Editing a nanobody against a Bacteroidota HD/PDEase domain protein

The target was an HD/PDEase domain-containing protein from Bacteroidota.

Target sequence: MQVEQAGGFILDKIKKELPKHFHYHNADHALDVYTAAKQIAAGEGIIGDELELLLTAAYYHDSGFLFGQVNHEAGSCKNARQHLPDFGYTSDEIEQVCDIIMATKMPQNPHNHLGQIICDADLDYLGRNDFFILSKRLFSELVITDHLESELEWDRQQVKFLQSHHYFTQTALRLRAEGKNEHLKIITKKI

Starting nanobody, numbered sequentially along the chain: EVQLQASGGGLVQAGGSLRLSCAASGSSVDDLVMAWYRQSPGKERELVAKSNLGLTRYADSVKGRFTISNDAAKNTVDLQMNSLKPEDTAVYYCNARPIYAALYLGSGGEVWGQGTQVTVSS

All structures and binding effects here came from computation rather than measurement.

Trial 1 made three edits in the binder's CDR3: Y to R at position 100, A to P at 101 and A to S at 102. The starting design could not be placed reliably on the target, so the old residues had no known partners. Predicted affinity decreased, and the start remained the incumbent. The variant could not be placed either, leaving no contacts to explain why.

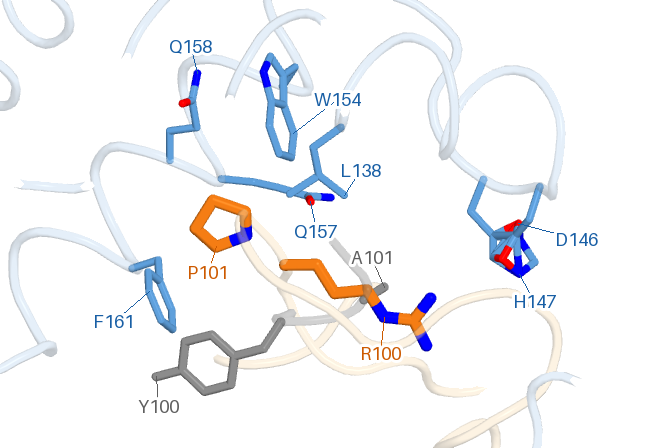
Edits Y100R and A101P with target W154, Q157 and F161, with old side chains gray, new ones orange and target residues blue. Only one of the repeated predictions is pictured each time, with dashes for its possible hydrogen bonds; the discussion ignores those that don't recur across predictions.

Trial 2 changed R to Y at position 57 in CDR2, where the arginine likewise had no assignable contacts. Predicted affinity increased, making this the incumbent. The binder now had a defined pose, with Y57 lying against target E149 and hydrogen bonding to S150. A rigid ring with a hydroxyl probably suited this target loop better than a flexible, charged chain.

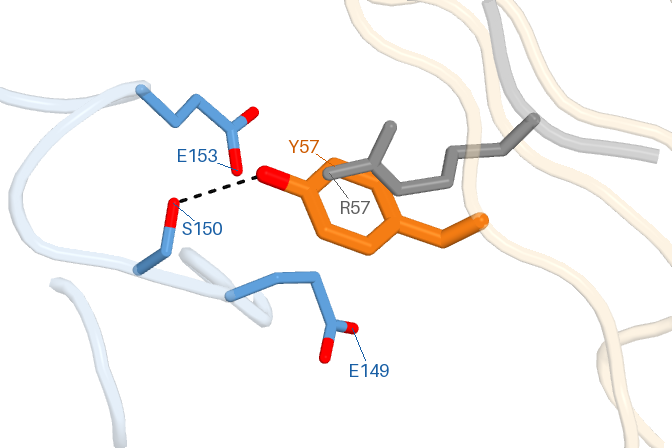
Edit R57Y with target E149, S150 and E153.

Trial 3 changed A to S at position 102, Y to F at 104 and G to F at 106. The first two had no lasting contacts, and the glycine grazed target H72, E73 and M106. Predicted affinity was essentially unchanged, so the incumbent stayed. F104 reached target M106 and F161, but S102 and F106 found no consistent partner. The added hydrophobic contact brought no evident net benefit.

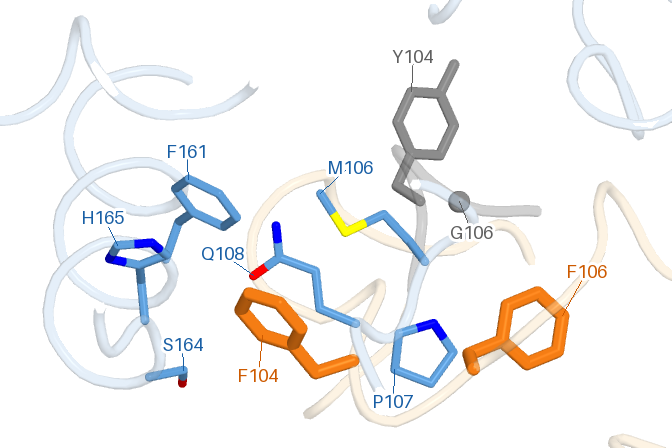
Edits Y104F and G106F with target M106, P107 and F161, the old binder overlaid on the new pose.

Trial 4 changed L to Y at position 53 in CDR2. The leucine rested against target R156 and Q157, with a backbone hydrogen bond to R156. Predicted affinity decreased sharply, and the edit was dropped. The binder lost its defined pose, perhaps because the ring was too bulky to fit against that target helix.

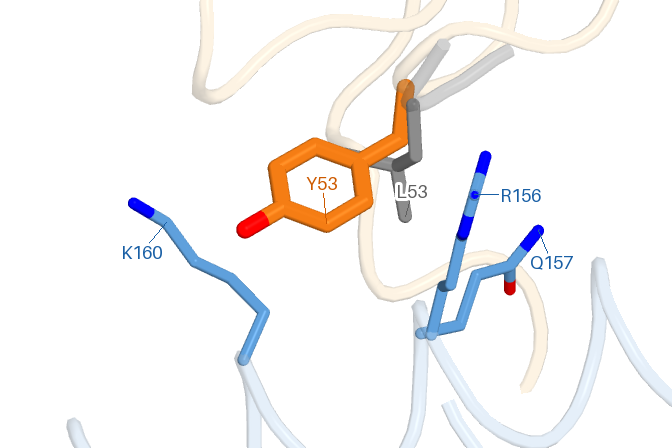
Edit L53Y with target R156, Q157 and K160.

Trial 5 changed L to F at position 105, where the leucine contacted target M106 and L123. Predicted affinity held about level, and the incumbent was retained. F105 lay against target D146 instead, while binder Y57 picked up E153. The lost and gained contacts may have roughly balanced.

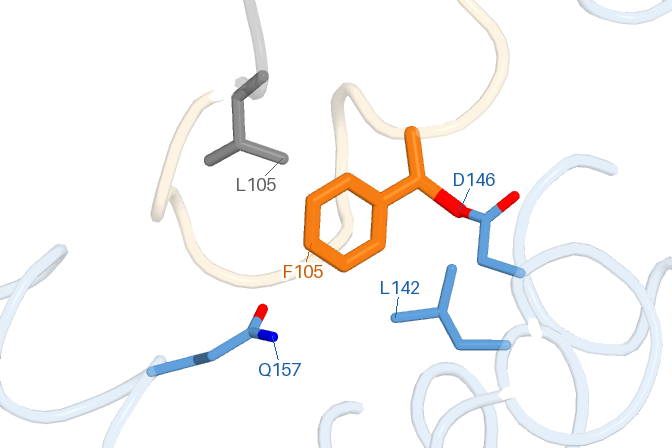
Edit L105F with target L142, D146 and Q157, the old binder overlaid on the new pose.

Trial 6 combined N to S at position 52, L to V at 53 and L to F at 105. N52 touched and hydrogen bonded to target E153, L53 sat against R156 and Q157, and L105 met M106 and L123. Predicted affinity increased, and all three edits were carried forward. S52 kept E153 and added a hydrogen bond to Q157. V53 kept the leucine's contacts and added E153, while F105 only brushed Q69 and V70. Since the edit at 105 had been neutral alone, the smaller CDR2 side chains plausibly helped by fitting closer to the helix, though neither was tested separately.

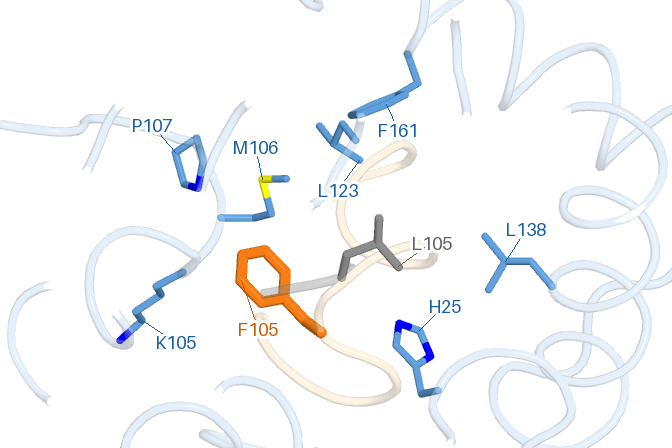
Edit L105F with target M106, L123 and F161.

Trial 7 changed V back to L at position 53, R to Y at 97 and F back to L at 105. V53 contacted target E153, R156 and Q157, while R97 lightly touched T145 and D146, and F105 skimmed Q69 and V70. The result was a decrease in predicted affinity, so the incumbent stood. L53 lost E153, but Y97 met H147, L105 met Q69, E141, L142 and H147, and binder K50 gained a salt bridge to E149. Those gains did not explain the outcome. Losing the valine's fit or the positive charge near D146 may have mattered more.

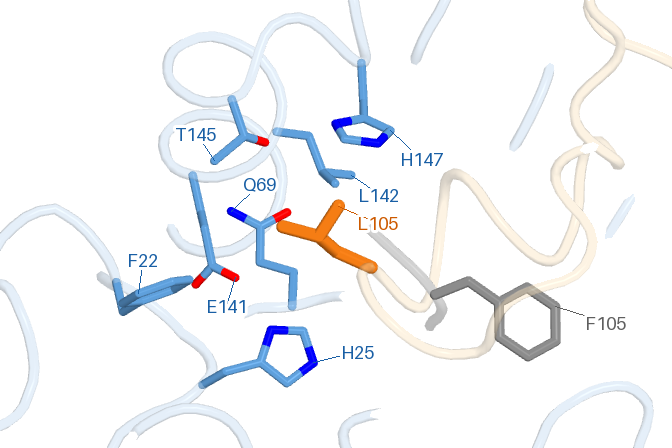
Edit F105L with target Q69, E141, L142 and H147.

Trial 8 changed Y to G at position 100, A to L at 101 and G to Y at 106. Y100 leaned on target F161, A101 had no regular partner, and G106 just reached Q69. Predicted affinity increased, and this became the incumbent. G100 made little contact, but L101 nestled against target W154, Q157, Q158 and F161, with a backbone hydrogen bond to Q157. Y106 lay against H25, F65, Q69, L142 and T145, hydrogen bonded to E141 and T145, and bonded through its backbone to N71 and H72. Binder S107 gained hydrogen bonds to target K105 and M106, while binder D30 and D31 lost their links to K160. Covering two partly hydrophobic patches probably outweighed that loss, and the glycine may have let the loop reach both.

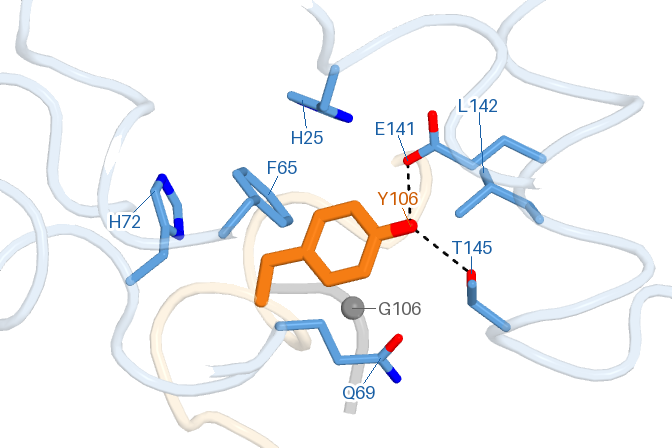
Edit G106Y with target H25, F65, Q69, E141, L142 and T145.

Trial 9 changed G to Y at position 54, Y to H at 57 and Y to D at 104. G54 was in slight contact with target R156, Y57 engaged E149, S150 and E153, and Y104 covered M106, P107 and F161. There was a large decrease in predicted affinity, and the edits were discarded. No reliable pose remained. Crowding at 54, losing the tyrosine at 57 or putting a charge against a hydrophobic patch at 104 could each have contributed.

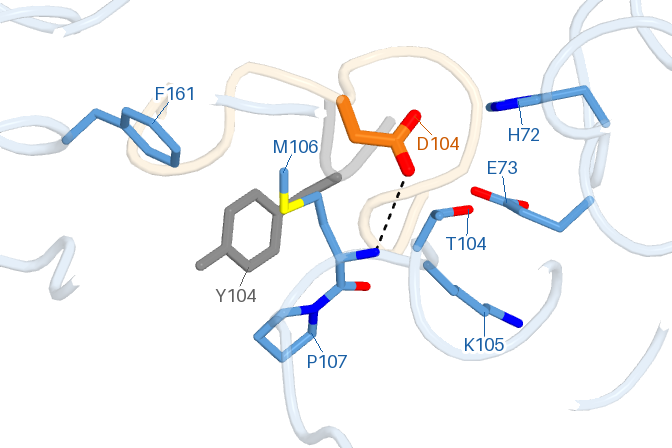
Edit Y104D with target M106, P107 and F161.

Trial 10 changed Y to P at position 106, where the tyrosine had its network around target H25, F65, N71, E141 and T145. Predicted affinity decreased, and the tyrosine was kept. P106 held no consistent contact and the pose shifted. Binder L101 lost W154 and Q158, and A102 lost L142, although D30 and D31 regained K160. Proline lacks the ring, the hydroxyl and a backbone NH, and its effect suggested that Y106 helped seat the whole loop in this design.

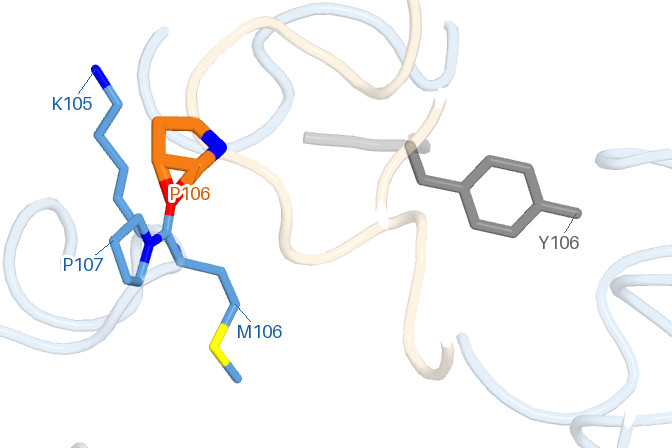
Edit Y106P with target K105, M106 and P107, the old binder overlaid on the new pose.

Trial 11 changed G to F at position 108, which had only glancing contact with target V70 and N71. Again predicted affinity decreased, leaving the incumbent in place. F108 spread over target K105, M106 and P107, but binder L101 lost Q158. The loop may have needed glycine's backbone freedom more than the extra contact.

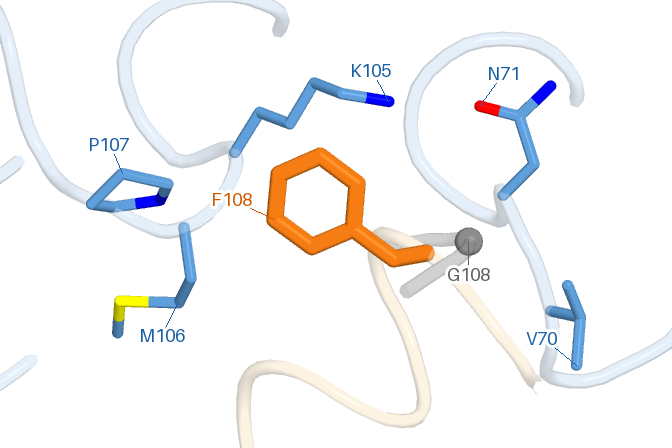
Edit G108F with target K105, M106 and P107.

Trial 12 changed L to M at position 55, G to A at 100 and G to S at 108. L55 contacted target L152, E153 and R156, while G100 grazed Q157 and F161, and G108 grazed V70 and N71. Predicted affinity decreased steeply, and nothing was carried forward. M55 kept the same partners, A100 made a backbone hydrogen bond to Q157, and S108 hydrogen bonded to N71 and K105. However, binder R97 lost its salt bridge to D146, and A102 lost L142 and D146. Replacing two glycines may have reshaped CDR3 at a cost the new bonds could not repay.

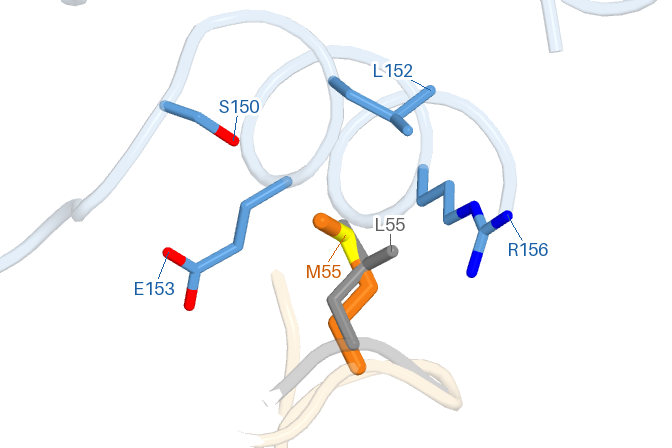
Edit L55M with target L152, E153 and R156.

Trial 13 changed V to G at position 53, L to S at 103 and F to G at 105. These residues contacted target E153, R156 and Q157; F161; and V70 and D146, respectively. A large decrease in predicted affinity followed, so the incumbent stayed. G53 kept only its backbone bond to R156, S103 hydrogen bonded to D146, and G105 bonded to the backbone of target M106. The pose moved, and binder L101 lost W154 and Q158. Hydrogen bonds apparently could not replace three hydrophobic side chains.

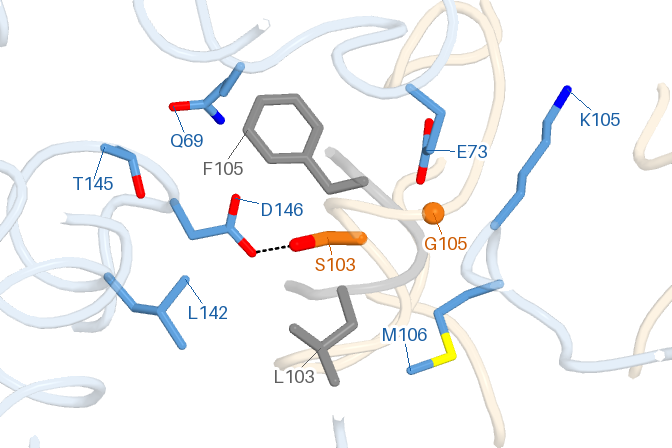
Edits L103S and F105G with target M106, L142 and D146.

Trial 14 changed Y back to R at position 57, G to N at 100 and A to L at 102. Y57 engaged target E149, S150 and E153, G100 brushed Q157 and F161, and A102 sat against L142 and D146. Predicted affinity decreased greatly, and the edits were dropped. R57 formed a salt bridge with E149 but lost the other two partners, N100 touched F161, and L102 met L138 instead. Binder K50 lost its bond to H147, R97 its salt bridge to D146, and L101 its contact with W154, while D30 and D31 regained K160. The arginine had fared worse than tyrosine before, and the larger CDR3 residues may also have displaced the loop.

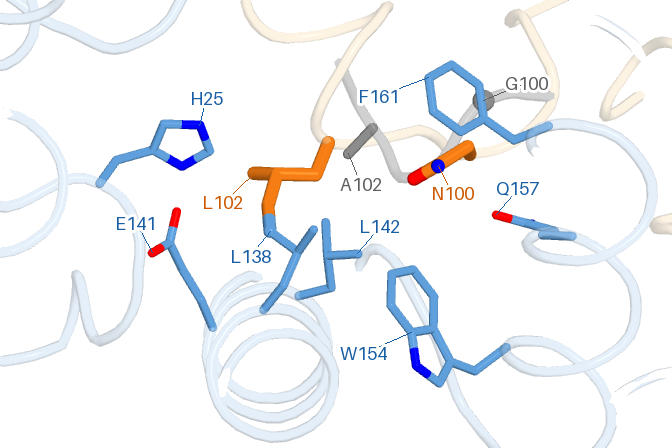
Edits A102L and G100N with target L138, L142, W154 and F161.

Trial 15 changed V to I at position 33 in CDR1, A to K at 102 and S to N at 107. V33 skimmed target Q157, A102 touched L142 and D146, and S107 hydrogen bonded to E73, K105 and M106. The decrease in predicted affinity was large, and the incumbent held. I33 behaved like the valine, K102 reached M106 and formed a salt bridge with D122, and N107 turned to V70 and N71. The pose shifted, and binder Y106 lost H25 and its backbone bond to N71. The longer side chains at 102 and 107 may have pulled it out of place.

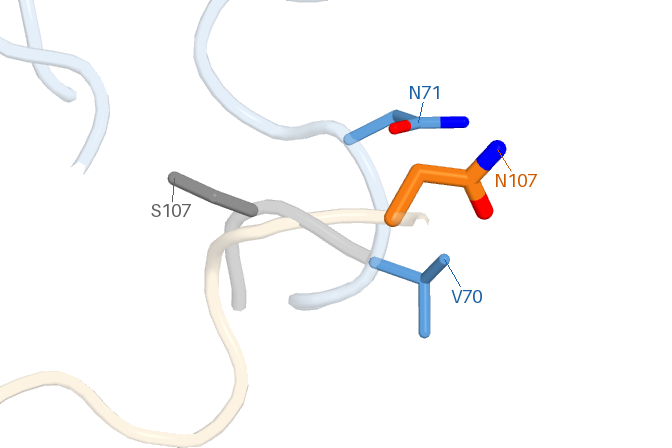
Edit S107N with target V70 and N71, the old binder overlaid on the new pose.

Trial 16 changed G to E at position 108, where the glycine lightly touched target V70 and N71. Predicted affinity decreased sharply, so the glycine stayed. E108 formed a salt bridge with target K105, but binder S107 lost its backbone bond to that lysine. As with phenylalanine and serine, a new contact probably came at the expense of the loop's preferred shape.

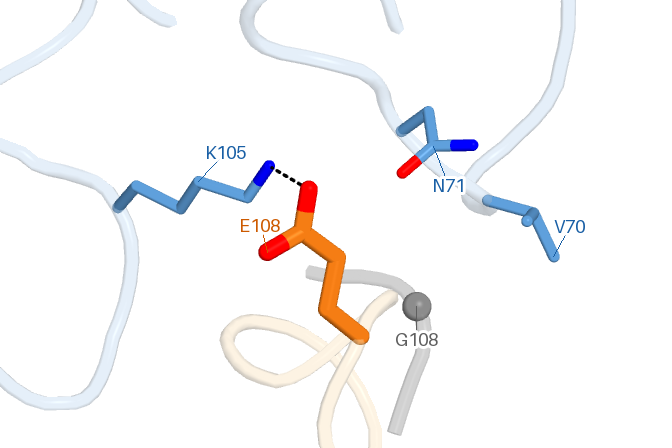
Edit G108E with target V70, N71 and K105.

Trial 17 changed S to V at position 52, L to R at 55 and Y to R at 104. S52 hydrogen bonded to target E153, L55 lay against L152, E153 and R156, and Y104 covered M106, P107 and F161. Predicted affinity decreased by a wide margin, and the edits were discarded. The binder could no longer be placed reliably. Removing a hydroxyl and putting charges on two largely hydrophobic contacts were plausible causes, but their effects could not be separated.

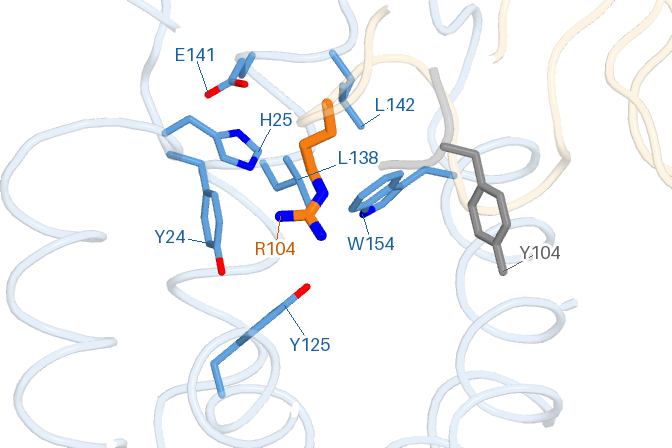
Edit Y104R with target Y125, L138 and W154, the variant overlaid on the incumbent's pose.

The best design overall came from trial 8 and carried N52S, L53V, R57Y, Y100G, A101L, L105F and G106Y. Its predicted affinity was far above that of the start, although its modelled interface was only moderately certain.

Best design: EVQLQASGGGLVQAGGSLRLSCAASGSSVDDLVMAWYRQSPGKERELVAKSSVGLTYYADSVKGRFTISNDAAKNTVDLQMNSLKPEDTAVYYCNARPIGLALYFYSGGEVWGQGTQVTVSS

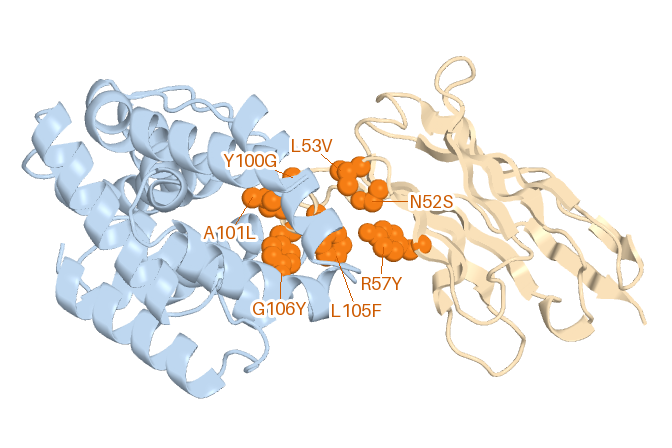
The whole final complex, with the target pale blue, the binder pale orange and side chains that differ from the start as orange spheres.

The predictions favored a binder that gripped the target from E149 to F161 and reached across to its neighboring loops. In CDR2, that meant a small polar S52 for target E153, compact hydrophobic V53 and L55 along the helix, and Y57 for E149 and S150. Binder K50 and R97 supplied positive charges for target E153 and D146. In CDR3, the favored arrangement put L101 against W154 and F161, L103 and an aromatic residue at 104 against F161, and Y106 among H25, F65, E141 and T145. Small residues accompanied these: glycine at 100 and 108, alanine at 102, and serine at 107. Position 105 was less particular, with leucine and phenylalanine performing alike when compared directly.

The predictions disfavored tyrosine at 53, proline at 106 and every replacement tried for G108. Charges at 104 and large residues at 102 also looked worth avoiding, though they were tested only alongside other edits. Above all, the predictions favored keeping L101, Y106 and the surrounding loop seated over adding a salt bridge or hydrogen bond that disturbed them.